Substitutions at the interface of a minibinder and a methyltransferase

The starting design was a helical minibinder of 94 residues, set against a class I SAM-dependent methyltransferase from Mycoplasmatota. None of the binders described here was made or assayed; all structures and effects on binding are predictions.

Target sequence: MNDEYLKLKDFWNNHFKDSKSDEVLGKWVEDENFNRTVKKYIKEGSKVLEFGSGRGWGLIELGYTVNIEEGIGIDQSINAVNTCNQTIEASKIKNLKFIVGDENTLDNYIDYFDAVLTVNTFDVITDEALENVILSCKKVLKNDGYLLVSINPDFPLSFFEEKGFQIKNDCIYRDNIFRSNNKTNDEWIEYLSQHFEFIEFVTFALSEMEKTYPRRMFVFKKV

Starting binder: GILELADQAIAFLEEMKKGVPEDTQNAIDDVIEALEKFMDKFIEKGEDTGNKQVKEKFADFLGEMNFLHLNYEVDEDLVRKVDSKAKQISKLLN

The two are predicted to dock like this:
Amino acid sequence: MNDEYLKLKDFWNNHFKDSKSDEVLGKWVEDENFNRTVKKYIKEGSKVLEFGSGRGWGLIELGYTVNIEEGIGIDQSINAVNTCNQTIEASKIKNLKFIVGDENTLDNYIDYFDAVLTVNTFDVITDEALENVILSCKKVLKNDGYLLVSINPDFPLSFFEEKGFQIKNDCIYRDNIFRSNNKTNDEWIEYLSQHFEFIEFVTFALSEMEKTYPRRMFVFKKV
Amino acid sequence: GILELADQAIAFLEEMKKGVPEDTQNAIDDVIEALEKFMDKFIEKGEDTGNKQVKEKFADFLGEMNFLHLNYEVDEDLVRKVDSKAKQISKLLN
């Protein structure tokens, strides 16, 4: 684990330092593509992993969209995990749990999950770490299981340049800290297709503010 | 009425300029200019016309705010204010 990776880990844990847990009483995402995609690929009674769960909104919303047997969220930030567990306690959600971990934690879950969800995780992991994370996610998926990868919007490069980000190859930096991998849709599909079968691509927006530059979701299958 | 809502949107946008970078301030100025032109046409013709440019410039501003939000370059309080107001302003434009 190199200095760049450790700085990124510290950045994210500090980001979640002041996170507040709020009760989540039900489903709140109205986007038709998000809801259709989750319902299509996440079956009732399934076991689901969210890798890089952050504040947990993805897994929690998924659990309100489909009645799953078990959901596990994994994040390196203890602050994020504590917030998530407080949220599900306040919300009386019984079938989810969040744990502190990384891709090595996944060695405990070989061939365990029917689906894996990632939300804004693959694009914020350094290139050196990304391959190991992808291989670990593959190991924990059952055969014929689905990987749902959500990536930040495809913002114009001018937005990064105008706001003082540095671009080196496909990587975005702020104040000499790695922030994201800015792969195109075709580059993400090509890369992940080395490990999984590509199924479909959709965009979705969580709010009115997101409609111009919606989030990206790629669906893959372990074959 | 609609002129009052447009004036309230302009006042809101002027306040938001304080919390965003210069290029996003420029996007806000474009929305304000479009709102002023919309108000002028509404006063002149008595109709709800000319809101297409307001829609386009407002969408550009929201895209800027979404970028700042998802890249942790703006205060979360400002994001909540914009998200809350975006629903009201979208209703004005429909």

The binder's third helix supplied most of the interface. Its Phe67 lay among the target's Phe155, Phe159, Phe160, Lys163 and Phe165, while its Leu62, Met65, Asn66 and His69 gathered around target Met209. Every substitution below was made in the binder, and each variant was compared with its parent, the best design up to that point.

The first variant combined E64Y and F67Y. Glu64 had formed a salt bridge with target Lys163, beside the aromatic cluster holding Phe67. With the two tyrosines, predicted binding weakened sharply. Both lay against target Phe159, but the bridge was gone. Lost charge pairing and a hydroxyl in nonpolar surroundings may each have contributed.

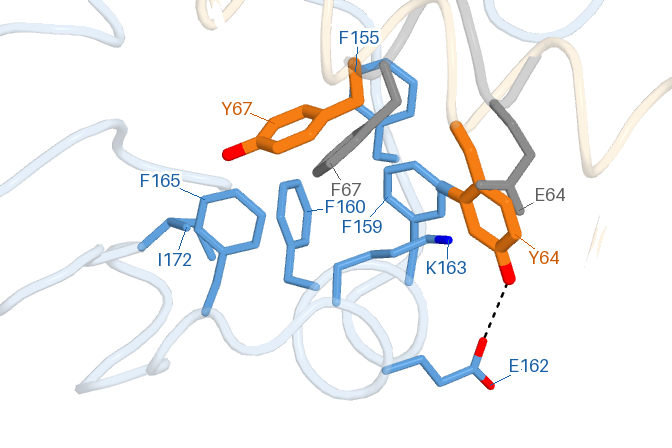
F67Y and E64Y near target Phe155, Phe159 and Lys163, with old side chains gray, new ones orange and target residues blue. Here and below, any dashes link polar atoms that lie close in one sampled model; the description keeps to bonds found in a majority of the models.

D23S and N71G shortened Asp23, which paired with target Lys163, and Asn71, which touched target Phe165. They were expected to weaken binding greatly. Ser23 offered only a hydrogen bond, and Gly71 kept a backbone bond to target Arg179 but left Phe165. Glycine may also have loosened the helix.

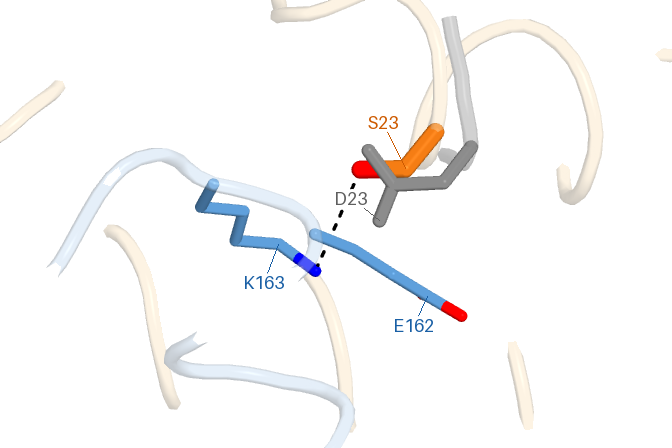
D23S beside target Glu162 and Lys163.

N71S changed the same asparagine, while Y72T replaced a loop tyrosine resting on target Trp12 and His15. The computed consequence was a loss of affinity. Thr72 kept those neighbors and bonded to target Arg179, but Ser71 no longer reached target Phe165. Smaller side chains probably covered this surface less well.

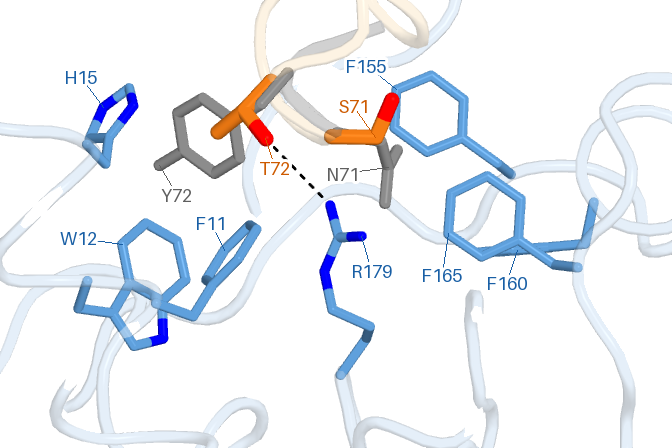
Y72T and N71S near target Trp12, His15, Phe165 and Arg179.

L62W, G63F, L68G and N71W came together. Leu62 had touched target Glu208 and Met209, Leu68 target Lys163, and Asn71 target Phe165; Gly63 made little contact. Under these substitutions, the modelled interface became weaker. The binder shifted, with Phe63 entering the aromatic cluster, Trp62 reaching target Glu210, Trp71 meeting target His15 and Gly68 losing contact. The original arrangement may have lacked room for so much bulk.

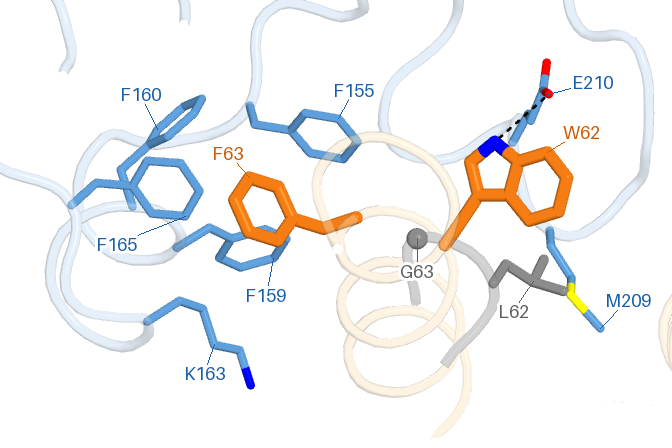
G63F and L62W near target Phe159, Met209 and Glu210, with the old binder overlaid on the new pose.

Another variant carried A59V, E64D, F67Y and L70F. Besides the Glu64 bridge and Phe67 packing, this involved Ala59's backbone bond to target Thr212 and Leu70's contact with target Asn152, Pro153 and Phe155. With this set, predicted binding weakened. Phe70 reached further, to target Glu210 and Arg215, and Asp64 kept the bridge, but Val59 lost the backbone bond. That loss or the Tyr67 hydroxyl may have outweighed the added packing.

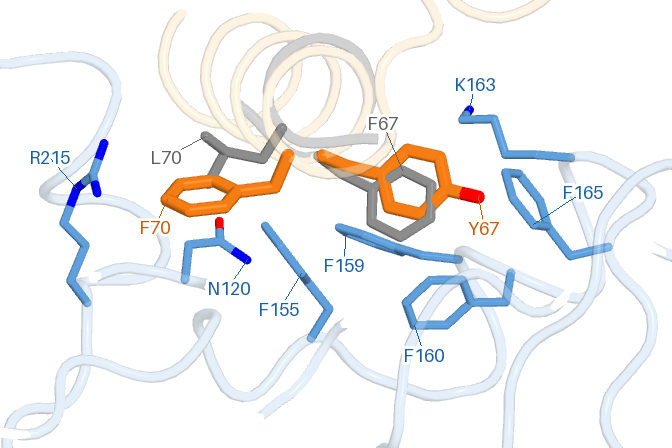
F67Y and L70F among target Phe155, Phe160, Phe165 and Arg215.

G63R and N66H altered the barely engaged Gly63 and also Asn66, which lay against target Phe155, Met209 and Glu210 and bonded to the backbone of target Tyr213. The pair was expected to weaken binding. His66 preserved those interactions and Arg63 added packing on target Phe159 and Tyr213, so the local contacts did not explain the result.

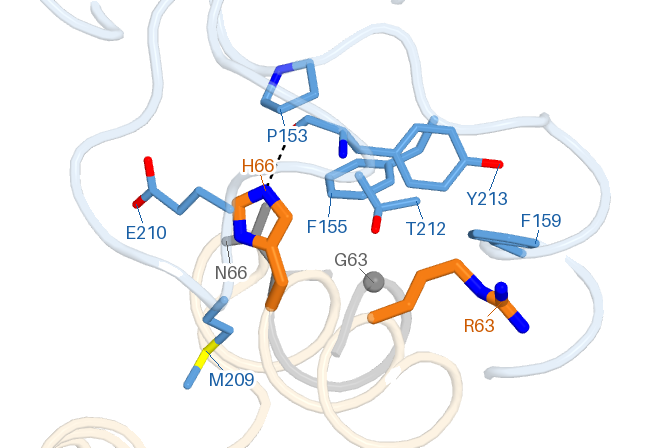
N66H and G63R near target Phe155, Phe159, Met209 and Tyr213.

A59L and Y72M changed Ala59, bonded to target Thr212, and Tyr72, which rested on target Trp12 and His15. The predicted effect on binding was a loss. Met72 kept its neighbors, but the binder moved and Leu59 lost the backbone bond, suggesting that one or both side chains fitted poorly.

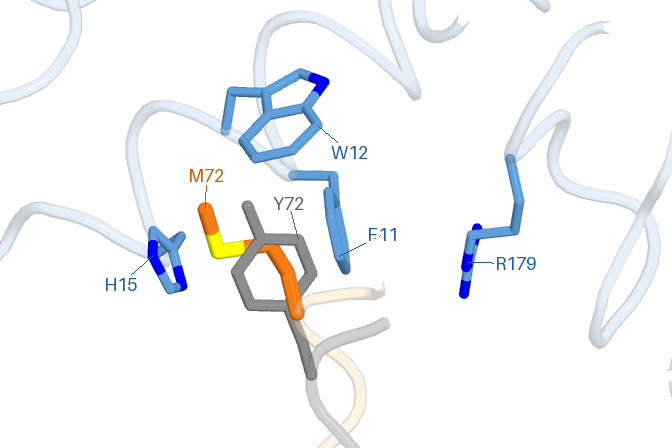
Y72M beside target Phe11, Trp12 and His15.

A59Q and A86L enlarged Ala59, bonded to target Thr212, and Ala86, which touched target Glu208 from the fourth helix. Under this pair, the modelled interface became stronger, and the variant became the parent. Gln59 kept the backbone bond and added a side-chain bond to Thr212, while Leu86 lay against Glu208; either could have helped. Binder Asp23 now paired with target Arg174, and binder Asp30 with target Lys163.

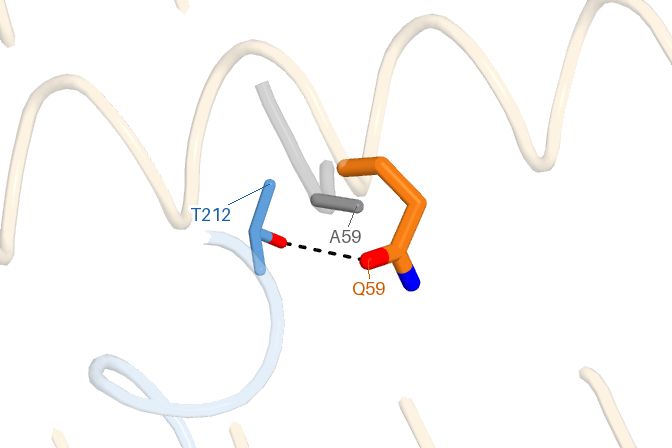
A59Q beside target Thr212.

On this parent, M65D and N66H changed two residues touching target Met209, with Asn66 also bonded to target Tyr213. With them, predicted binding weakened. The binder adopted a different pose, in which Asp65 paired with target Lys163 and His66 had no lasting contact. A carboxylate was probably a poor neighbor for the nonpolar methionine.

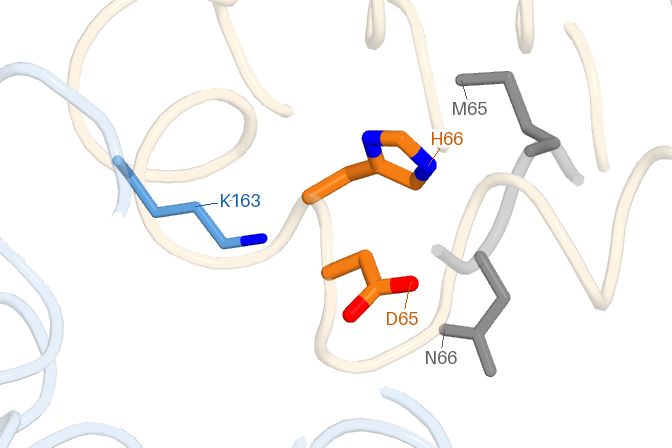
N66H and M65D with target Lys163, the old binder overlaid on the new pose.

G63S, F67W, N71V and K87E followed. Phe67 occupied the aromatic cluster and Lys87 touched target Glu208, whereas Gly63 and Asn71 only grazed the target. The combination was expected to weaken binding markedly. Trp67 stayed in the cluster, but the binder shifted and Glu87 drew away from Glu208. An oversized ring and charge repulsion were both plausible causes.

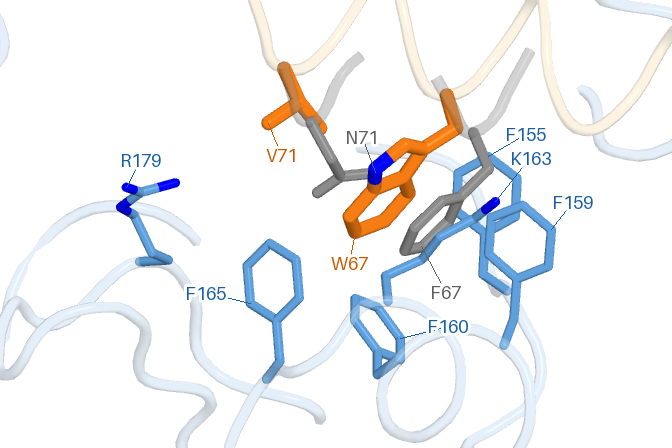
F67W and N71V near target Phe155, Phe160, Phe165 and Arg179.

Y72D and K87Y replaced Tyr72, by now against target Phe165, and Lys87, beside target Glu208. The computed result was a large loss of affinity. In a shifted pose, Asp72 bonded to target His15 and Tyr87 found no steady partner. The salt bridges from binder Asp23 and Asp30 also disappeared, which likely added to the cost.

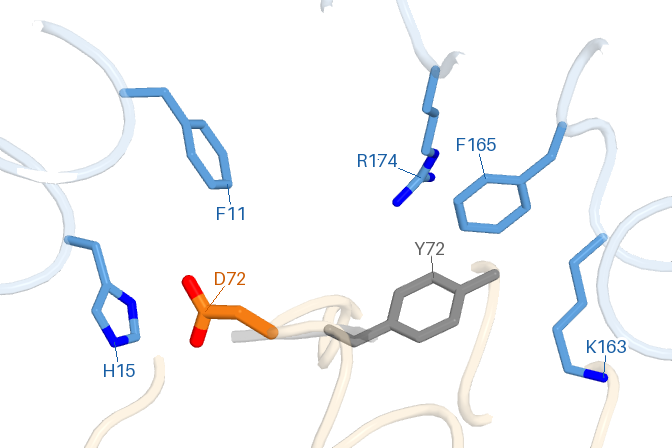
Y72D near target His15, Phe165 and Arg174.

N66V and K87F changed the asparagine bonded to target Tyr213 and the lysine beside target Glu208. Under these substitutions, the modelled interface became much weaker. Both new side chains packed in place, but valine could not make the hydrogen bond and phenylalanine offered the glutamate no positive charge. Packing alone apparently did not replace polar complementarity.

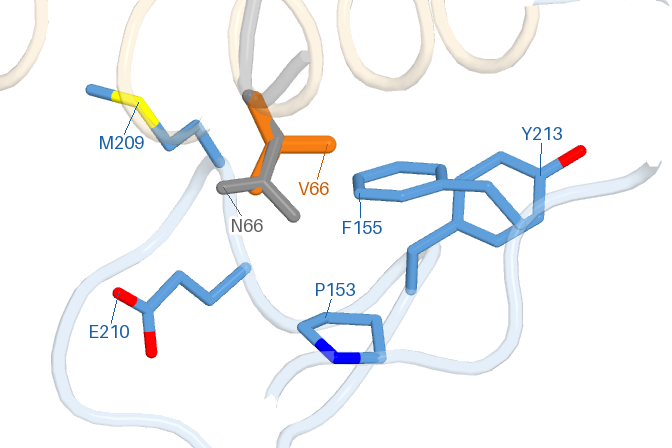
N66V among target Phe155, Met209, Glu210 and Tyr213.

Q59K, L62Y, M65T and D83R were combined next. Gln59 had bonded to target Thr212, Leu62 and Met65 had flanked target Met209, and Asp83 had bonded to the backbone of target Glu208 and Met209. With these changes, predicted binding fell steeply. The binder shifted; Tyr62 and Thr65 still touched Met209, but Lys59 and Arg83 disengaged. Arginine cannot accept bonds from backbone amides as aspartate does, which probably mattered.

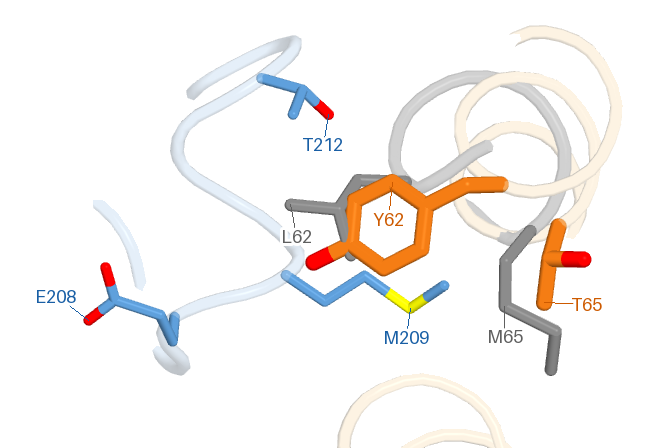
L62Y and M65T near target Glu208, Met209 and Thr212.

N71R and D83A replaced the lightly engaged Asn71 and the same backbone-binding aspartate. They were expected to weaken binding. Arg71 reached target Phe155, Phe160 and Ser180 and paired with target Asp123, but Ala83 lost contact and the binder moved. Losing the aspartate may have outweighed the new interactions.

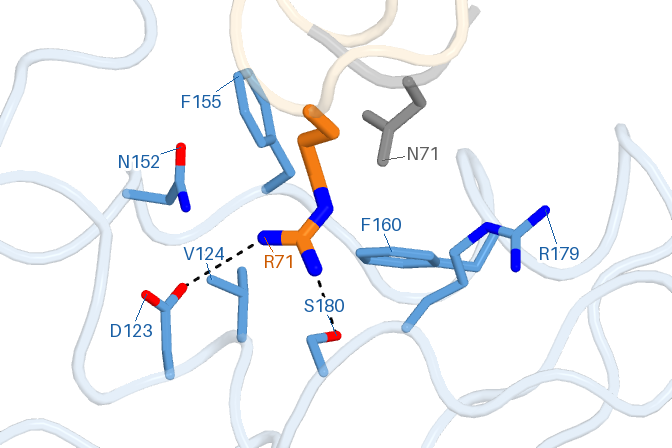
N71R near target Asp123, Phe155, Phe160 and Ser180.

N66I and Y72E changed Asn66, bonded to target Tyr213, and Tyr72, which rested on target Phe165. The predicted consequence for binding was a large loss. The pose shifted, Ile66 lacked the hydrogen bond, and Glu72 left Phe165 for target Trp12, His15 and Arg55. Its new salt bridge to Arg55 apparently did not make up for the missing bond and the lost bridges from binder Asp23 and Asp30.

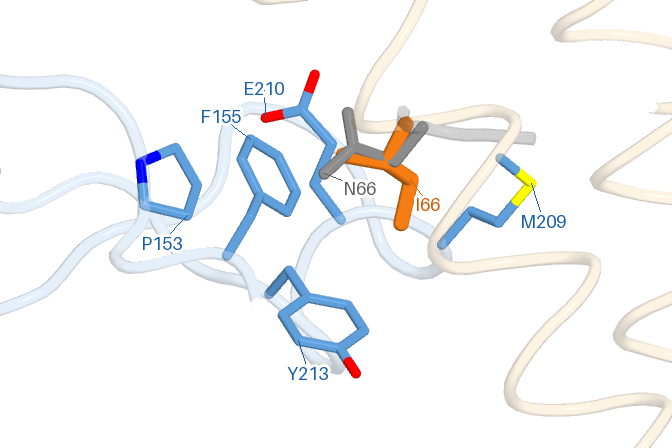
N66I among target Phe155, Met209, Glu210 and Tyr213.

D23E, Q59A, N71Y and E73D came together. Asp23 had paired with target Arg174, Gln59 had bonded to target Thr212 and Glu73 to target His15, and Asn71 had skimmed the aromatic cluster. Under these substitutions, the modelled interface became stronger, and this variant became the parent. Tyr71 lay against target Phe155, Phe160 and Phe165 and bonded to target Arg179 and Ser180. Glu23, Ala59 and Asp73 kept their partners, Ala59 through its backbone alone. The tyrosine's added contacts may have helped, but no variant isolated it.

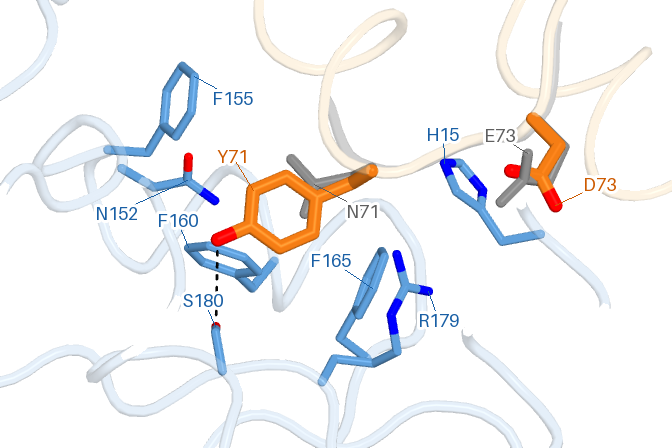
N71Y and E73D near target His15, Phe155, Phe160, Phe165 and Ser180.

A59D, L62I, E76D and K87E were made on this parent. Ala59 had bonded to target Thr212, Leu62 and Lys87 had touched target Met209 and Glu208, respectively, and Glu76 had grazed target Arg55. With this set, predicted binding weakened greatly. Ile62 stayed on Met209 and Asp76 paired with Arg55, but Asp59 lost the backbone bond. New negative charge at positions 59 and 87, near an acidic stretch of the target, was a plausible cause.

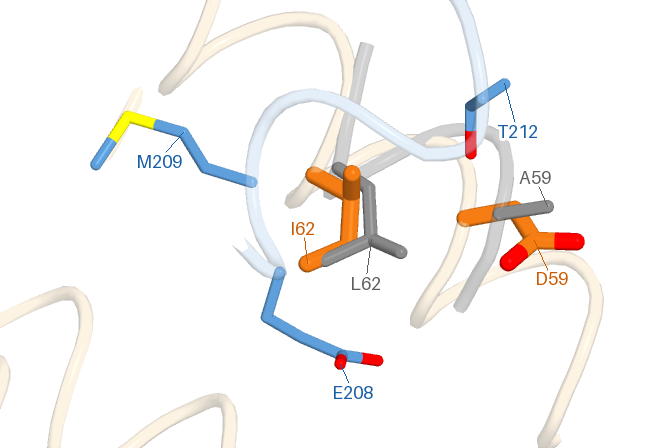
L62I and A59D near target Glu208, Met209 and Thr212.

F67Y and D83N altered the phenylalanine in the aromatic cluster and the aspartate against target Ser207, Glu208 and Met209. They were expected to weaken binding sharply. Tyr67 added a bond to the backbone of target Phe159, and Asn83 kept its hydrogen bonds but packed less, while binder Tyr71 lost its bond to target Ser180. Burying a hydroxyl and neutralizing the aspartate may each have been costly.

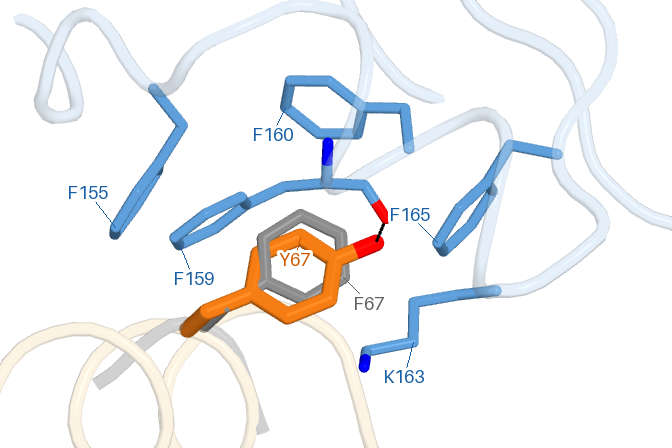
F67Y among target Phe155, Phe159, Phe160, Lys163 and Phe165.

The best design overall was the variant that introduced Tyr71. With position 59 back to alanine, it differed from the start by D23E, N71Y, E73D and A86L. Its interface was modelled with confidence, and its predicted binding was far better than that of the starting design.

Final binder: GILELADQAIAFLEEMKKGVPEETQNAIDDVIEALEKFMDKFIEKGEDTGNKQVKEKFADFLGEMNFLHLYYDVDEDLVRKVDSKLKQISKLLN

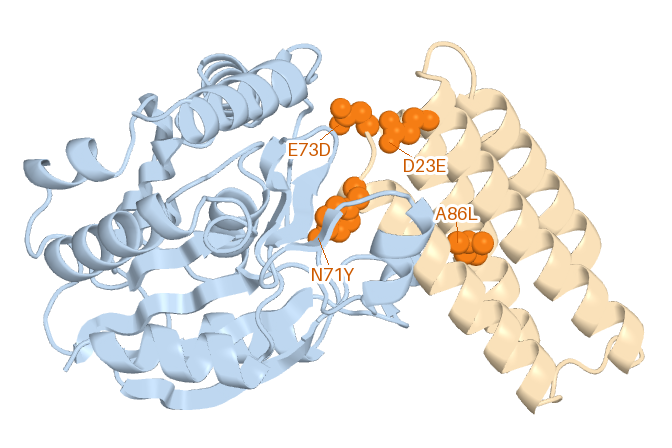
The final complex, with the target pale blue, the binder pale orange and the side chains that differ from the start as orange spheres.

The predictions favored a binder that covered two patches of this target. At the target's aromatic cluster, they favored phenylalanine at binder position 67 and tyrosine at 71, supported by Leu70 and Tyr72, with acidic side chains at 23, 30 and 64 to meet target Arg174 and Lys163. Around target Glu208 and Met209, they favored nonpolar side chains at 62, 65 and 86 and lysine at 87, with Asn66 and Asp83 bonding to the target's backbone. Alanine or glutamine at 59 preserved the bond to target Thr212.

The predictions argued against tyrosine or tryptophan at 67, against replacing Asn66, Tyr72 or Asp83, and against acidic side chains at 59, 65 or 87. Because every variant carried several substitutions, these preferences were inferred from combinations rather than shown for any single residue.